Biochemist: The target is a bacterial NADH-quinone oxidoreductase, possibly just one domain: MTFEEIKKILEENLKGKIKELINPFPRRMTLWVDRADAVEACRVLKEKAGFYHLSTITGRDTGDKLEALYHFAQNGMALMLRLQTDRNNPVLPTTIAVYPGAIFYEREVHDLVGINFEGHPDMRPLVLPDDWPQGIYPLRKDWHYNREKGVIE

The starting minibinder is: DDDDDLVDALRAVVRLIARSNLPAEDSPKLFQLAREMRRNIAILRVYQSDDDDDDDDDDDDRELREDHVEEIKKLVEVVELLIRIYRRRRRNQ

Here is the predicted structure of the unmutated complex.
């Protein structure tokens, strides 16, 4: 399936909701929607565009915002769904109703970047210890590890 | 070669966990972090193999890639910190 075929499906089913849809290489594309449209975008990707499997979710701190990046590789295309949220009150809707495999990926992003996935049934620490300092998220740009003291500053 | 640096960082993390001699019950989160690093590197390599021509890069794609490389490097630091914490707990018991 080509970019133009996928683009037609996305534009028909997400009309007015696409913030950005780019294809920098023939086998790679990025879809950006508002966080309010995240679950609908996932449903269209799975049910209409043939992206049946969510490969992983990664978190990113842009300095201004936090992002959750959903990665798919299907139909000869690598597609990234880009979602942004506010850095100081970072909330995204859970996508587990569409992609059950997101249940652990969302916990990882919560641990590492601090995004809350509203509606997630079990948002417990997954990759960090239970006594990790609250409010310290290792993949954010605003922390620093002091190797000499062995602490986070 | 930046790709080789990321693979070397992952290998270093795996060696740190293995050489720590921590019981499996004390280090499950360390192995989960190593798996997260592996997935992130694999995703990053899909992007890089499509973007290896310098003339095709734009500033937004370059910043995304640079952020992900920095995030993988921070995960190395997190693993180092956790190993020190777990070793300290064993000595205090």
């Amino acid at each position: 399936m080509t970019f133009e075929e996928i683009k037609k499906i996305l534009e028909e089913n997400l009309k007015g909701k696409i913030k950005e849809l780019i294809n920098p290489f023939p086998r790679r594309m990025t879809l950006w929607v508002d966080r309010a449209d995240a679950v609908e975008a996932c449903r269209v990707l799975k049910e209409k565009a043939g992206f049946y499997h969510l490969s992983t979710i990664t978190g990113r701190d842009t300095g201004d915002k936090l992002e959750a990046l959903y990665h798919f590789a299907q139909n000869g295309m690598a597609l990234m769904l880009r979602l942004q949220t506010d850095r100081n009150n970072p909330v995204l809707p859970t996508t587990i109703a569409v992609y059950p495999g997101a249940i652990f990926y969302e916990r990882e992003v919560h641990d590492l970047v601090g995004i809350n996935f509203e509606g997630h049934p079990d948002m417990r620490p997954l990759v960090l210890p239970d006594d990790w300092p609250q409010g310290i998220y290792p993949l954010r740009k605003d922390w620093h590890y002091n190797r000499e003291k062995g602490v986070i500053e | 070669d930046d790709d080789d640096d990321l693979v070397d960082a992952l290998r270093a993390v795996v060696r740190l966990i293995a050489r720590s001699n921590l019981p499996a019950e004390d280090s499950p989160k360390l192995f989960q972090l190593a798996r997260e690093m592996r997935r992130n590197i694999a995703i990053l390599r899909v992007y890089q193999s499509d973007d290896d021509d310098d003339d095709d890069d734009d500033d937004d794609d370059r910043e995304l890639r640079e952020d992900h490389v920095e995030e993988i490097k921070k995960l190395v630091e997190v693993v180092e910190l956790l190993i020190r914490i777990y070793r300290r707990r064993r000595r205090n018991q």

Where do they meet?

Structural biologist: The binder's second helix lies against target Thr56, His71, Glu108 and Val127. Its third runs from target Arg60 and Met80, past Leu139 and Lys141, to Trp132 and Tyr145. All structures and binding effects here are predictions from modelled interfaces, not measurements.

Biochemist: Is Leu33Pro with Glu71Asp likely to strengthen binding?

Structural biologist: No, it probably weakens it greatly, and no reliable pose emerges. Leu33 packs on target Val127, and Glu71 on target Leu139. Proline may disrupt the second helix, though the mutations aren't separated.

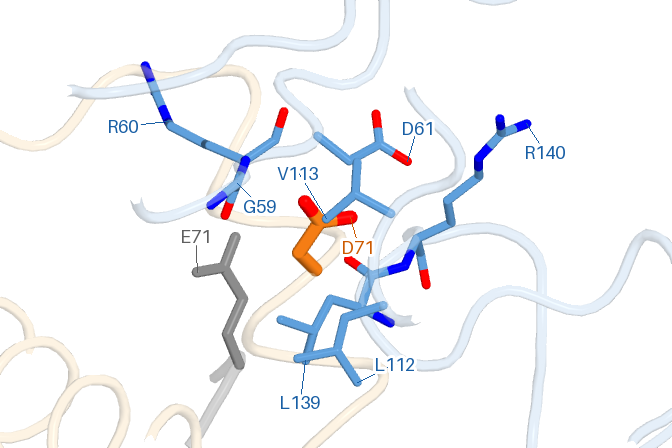
Glu71Asp overlaid on the earlier pose near target Arg60 and Leu139, with the old side chain gray, the new orange and target residues blue. Here and below, any dashes link polar atoms that lie close in one sampled model; the description keeps to bonds found in a majority of the models.

Biochemist: Is Glu77Tyr with Leu81Val worth it?

Structural biologist: Probably not; binding is predicted to fall, and the pose is uncertain. Both original residues touch target Tyr145, and Leu81 also reaches target Trp132 and Ile152. Valine may be too short for that hydrophobic patch.

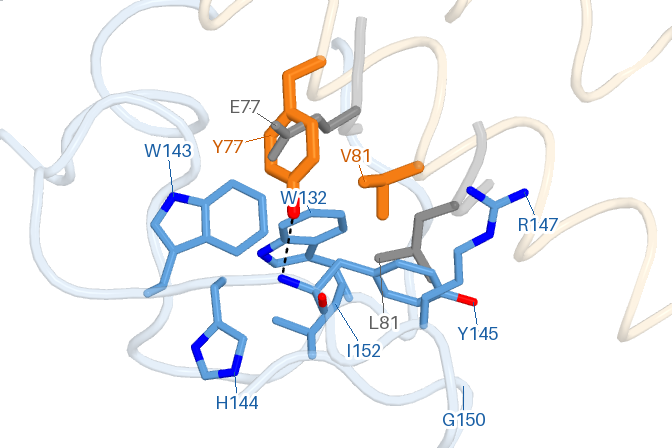
Glu77Tyr and Leu81Val near target Trp132, Tyr145 and Ile152.

Biochemist: Which way do Ile43Leu and Lys74Ser shift affinity?

Structural biologist: Likely far downward, with no dependable placement. Ile43 rests on target Thr56 and His71, while Lys74 hydrogen-bonds to the target's Arg140 backbone. Serine probably can't reach that far.

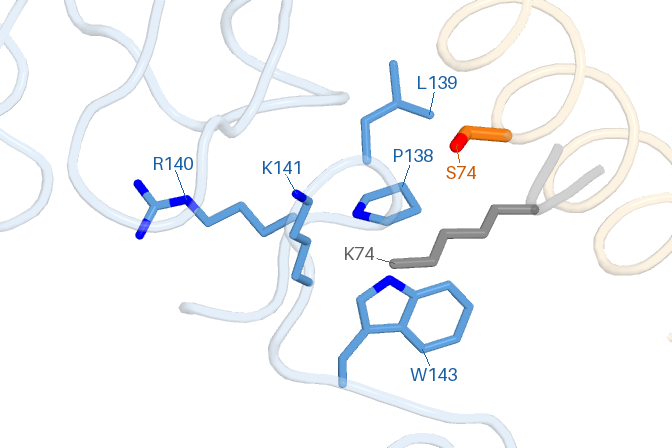
Lys74Ser near target Leu139, Arg140 and Trp143.

Biochemist: Would Leu64Ile with Lys74Leu strengthen binding?

Structural biologist: No, a large loss is predicted, and the docking is unresolved. Leucine at 74 cannot make lysine's hydrogen bond, and isoleucine branches differently from Leu64, which packs on target Arg60 and Met80. Either could matter.

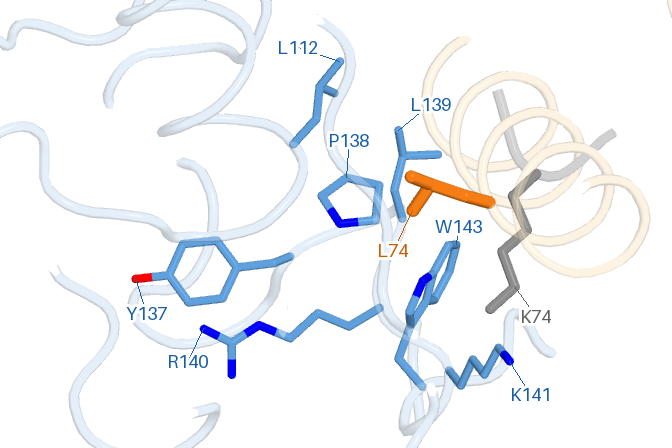
Lys74Leu overlaid on the earlier pose near target Leu139 and Arg140.

Biochemist: Are Lys29Asn and Asp67Val worth making?

Structural biologist: Probably not; predicted binding drops steeply, without a trustworthy pose. Lys29 packs on target Val127 and bonds to the neighbouring Leu128 backbone. Asp67 forms salt bridges with target Arg60 and Lys141, which valine cannot do.

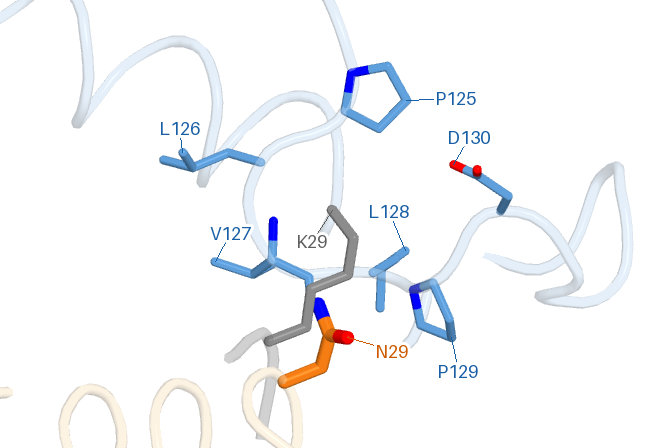
Lys29Asn near target Val127, Leu128 and Asp130.

Biochemist: Where does affinity go with Asp61Glu and Glu63Lys?

Structural biologist: Upward, by prediction, so this mutant becomes the incumbent. Glu61 keeps aspartate's salt bridge to target Arg28. Glu63 only grazes target Arg60, and its replacement sits near the like-charged target Lys141. These contacts don't explain the gain.

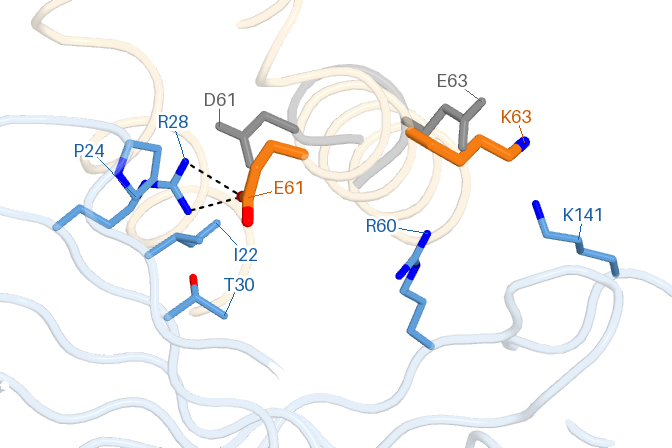
Asp61Glu and Glu63Lys near target Arg28, Arg60 and Lys141.

Biochemist: Do Gln32Arg and Leu64Asp improve on that?

Structural biologist: No, they probably weaken binding severely. Arg32 still touches target Leu126 and Val127 but loses glutamine's hydrogen bond to target Glu108. Asp64 trades leucine's packing for a salt bridge with target Arg60, and binder Asp60 loses its bridge to target Arg82. The new charge pair seems poor compensation.

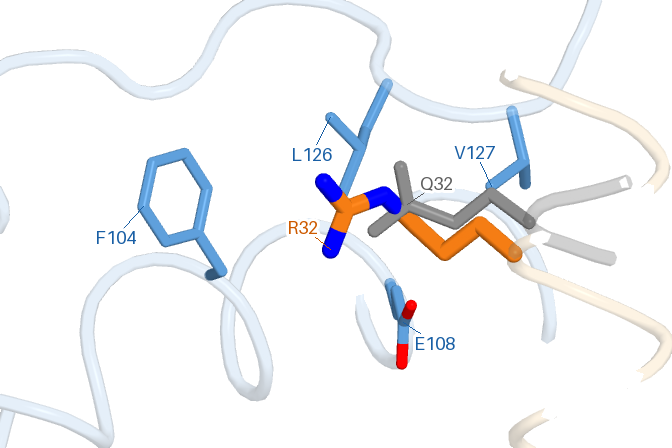
Gln32Arg near target Glu108, Leu126 and Val127.

Biochemist: Is Asp67Tyr alone worthwhile?

Structural biologist: Probably not; a large fall in binding is expected, and the model finds no convincing pose. Tyrosine puts a bulky neutral ring where aspartate pairs with target Arg60 and Lys141, suggesting that this spot needs the negative charge.

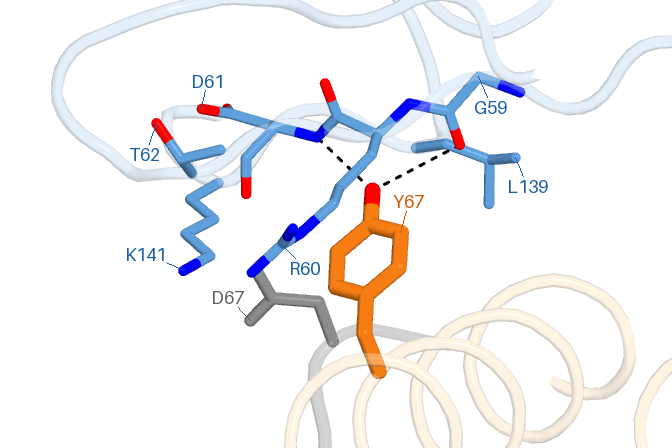
Asp67Tyr near target Arg60 and Lys141.

Biochemist: Predict the direction for Leu64Ala.

Structural biologist: Affinity likely drops sharply, and placement becomes unreliable. A methyl group presumably cannot replace leucine's packing against target Met80 and the stalk of Arg60.

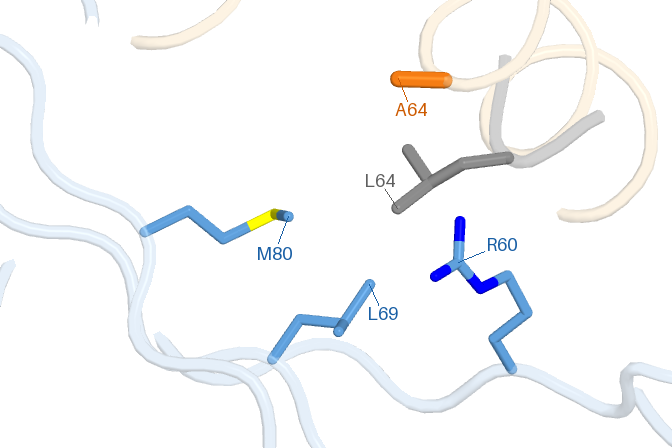
Leu64Ala near target Arg60, Leu69 and Met80.

Biochemist: Is Leu82Asn likely to strengthen binding?

Structural biologist: Yes, likely, and it becomes the incumbent. Leucine packs on target Pro129 and Trp132. Asparagine gives up the tryptophan, keeps the proline and hydrogen-bonds to the target's Val127 backbone. Binder Lys29, Lys74 and Glu80 also gain packing. A small amide may suit this loop's available backbone.

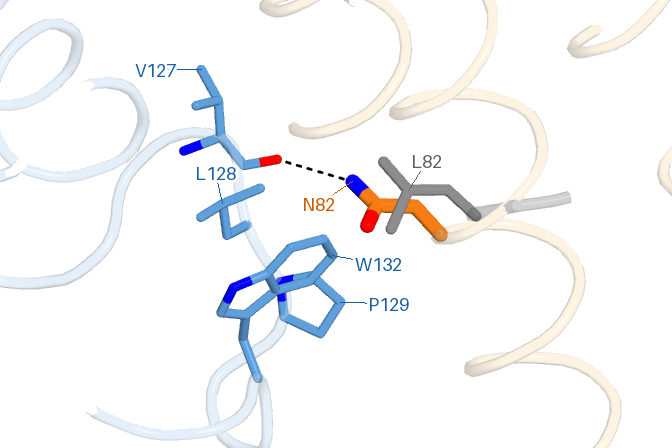
Leu82Asn near target Val127, Pro129 and Trp132.

Biochemist: What about Glu61Arg with Asp67Asn? Worth it?

Structural biologist: Probably not; modelled binding falls a long way, leaving no credible pose. Glu61 only brushes the target in this incumbent, but Asp67 still bridges target Arg60 and Lys141. Asparagine keeps the size without the charge, again pointing to the acid, though Arg61 may contribute.

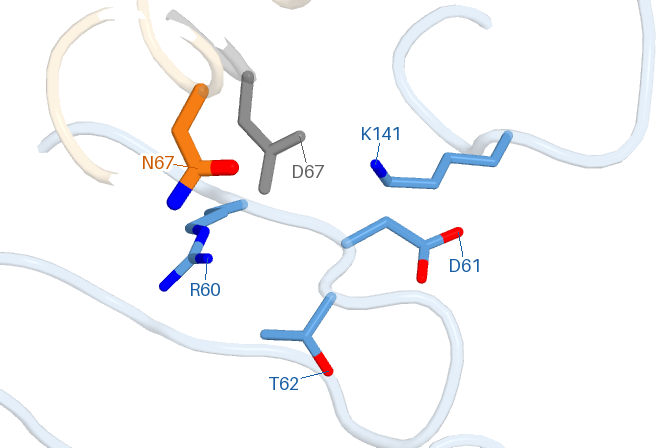
Asp67Asn overlaid on the earlier pose near target Arg60 and Lys141.

Biochemist: How do Glu71Pro and Arg89Ile move affinity?

Structural biologist: Strongly downward, in the prediction. Pro71 still touches target Leu139, while Ile89 replaces a salt bridge to target Asp131 with simple packing. The binder shifts, and its Gln32 and Arg39 lose their polar links to target Glu108. Proline may be distorting the third helix.

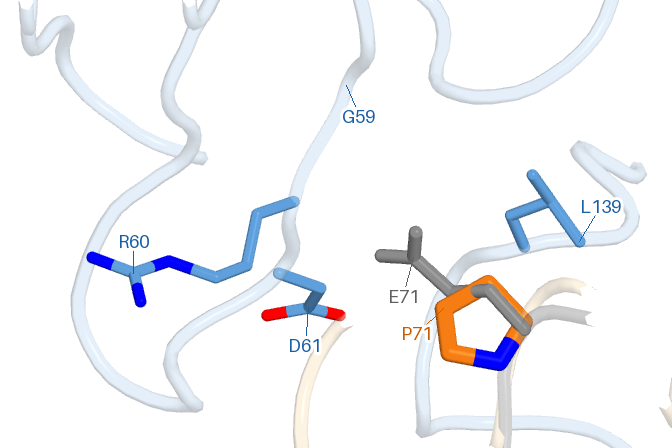
Glu71Pro near target Gly59, Arg60 and Leu139.

Biochemist: Might Leu33Ala with Arg89Ala strengthen binding?

Structural biologist: No, it probably weakens it badly, and no arrangement is well supported. The mutations trim the side chain packing on target Val127 and remove the charge paired with target Asp131. I can't apportion the loss.

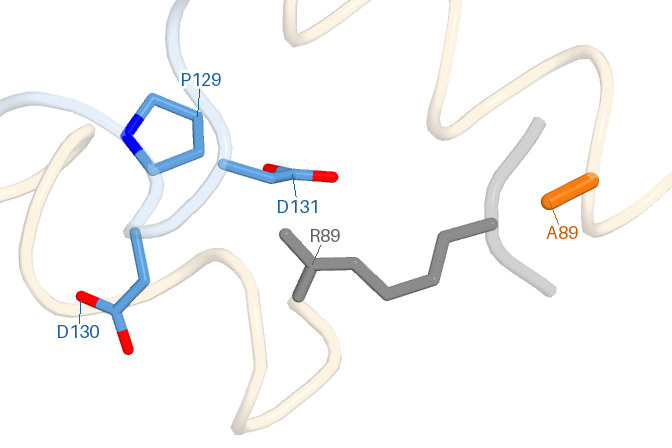
Arg89Ala overlaid on the earlier pose near target Asp130 and Asp131.

Biochemist: Is Glu71Asn with Val78Leu worth trying?

Structural biologist: Probably, yes. A gain in binding is predicted, making this the incumbent. Asn71 keeps the contact with target Leu139 and adds a hydrogen bond to the target's Gly59 backbone. Where valine touches only target Pro138, Leu78 also reaches Leu128 and Trp132, plausibly filling a hydrophobic hollow. Binder Lys74 gains a bond to the target's Trp143 backbone too. Neither mutation can take sole credit.

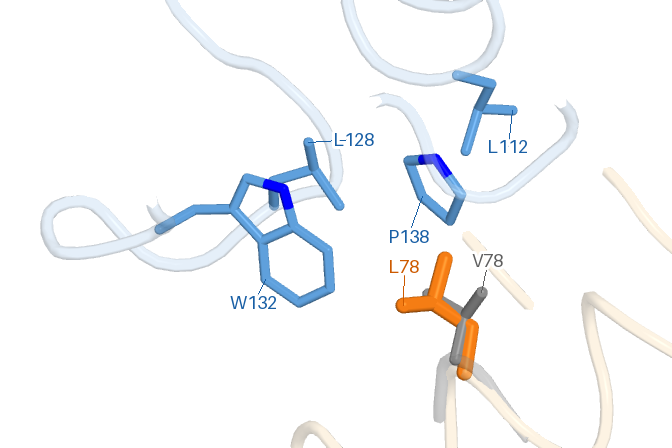
Val78Leu near target Leu128, Trp132 and Pro138.

Biochemist: Which direction for Glu36Ala with Leu81Tyr?

Structural biologist: Neither; affinity is likely about unchanged, so the incumbent stays. Ala36 removes a like charge beside target Glu108 but loses contact with target Leu112. Tyr81 covers the same target Trp132, Tyr145 and Ile152 as leucine. Binder Gln32 loses its hydrogen bond, so gains and losses may cancel.

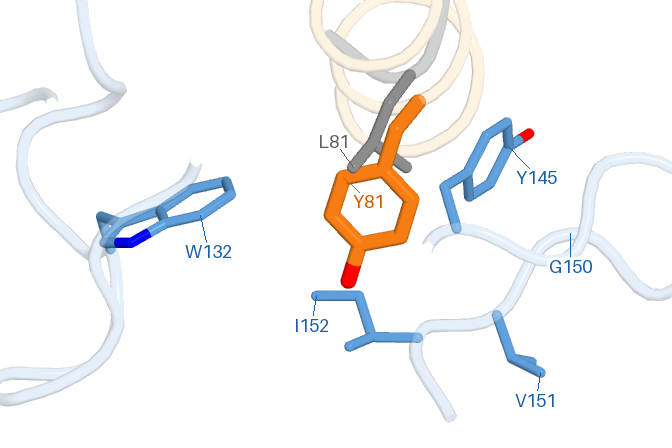
Leu81Tyr near target Trp132, Tyr145 and Ile152.

Biochemist: Is Leu64Ala with Arg89Glu likely to tighten binding?

Structural biologist: No, it probably weakens it. Ala64 loses target Met80 and scarcely reaches Arg60, consistent with the single mutant. Arg89 is now only in slight contact with target Asp131, but glutamate puts a like charge beside it.

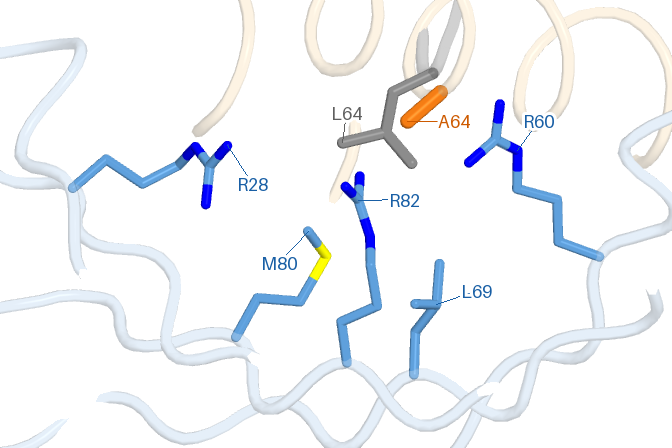
Leu64Ala near target Arg60, Leu69 and Met80.

Biochemist: Are Gln32Met and Asp57Ala worth having?

Structural biologist: Not for binding; no real change is expected. Met32 keeps the packing on target Leu126 and Val127 without glutamine's bond to Glu108, so that bond looks dispensable. Binder position 57, in a loop, makes no consistent contact either way.

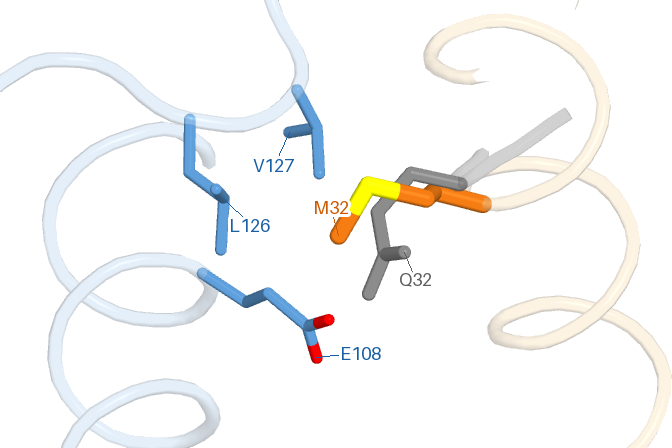
Gln32Met near target Glu108, Leu126 and Val127.

Biochemist: Which design comes out best?

Structural biologist: The one carrying Asp61Glu, Glu63Lys, Glu71Asn, Val78Leu and Leu82Asn: DDDDDLVDALRAVVRLIARSNLPAEDSPKLFQLAREMRRNIAILRVYQSDDDDDDDDDDDERKLREDHVENIKKLVELVELNIRIYRRRRRNQ

It is predicted to bind far better than the start, with a confidently modelled interface, although Asn82's hydrogen bond is absent from this final model.

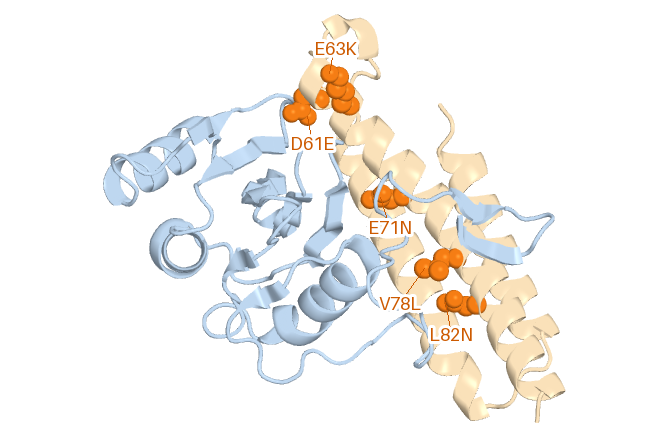
The final complex, target pale blue and binder pale orange, with side chains that differ from the start as orange spheres.

Biochemist: So what does this target want from a binder?

Structural biologist: Single mutants give the clearest evidence. The predictions favor leucine at binder position 64 against target Arg60 and Met80, aspartate at 67 by target Arg60 and Lys141, and asparagine over leucine at 82 beside target Pro129.

Paired mutants suggest asparagine at 71 and lysine at 74 to bond with the target's backbone, and large hydrophobic side chains at 78 and 81 around target Trp132. On the second helix, the models favor keeping Lys29 and Leu33 on target Val127, and Ile43 on target Thr56 and His71. Binder Arg39 also pairs with target Glu108, though it is never mutated. Positions 32, 36 and 57 tolerate some change.

The predictions argue against shrinking or charging position 64, neutralizing 67, shortening 74, and putting proline in either contact helix.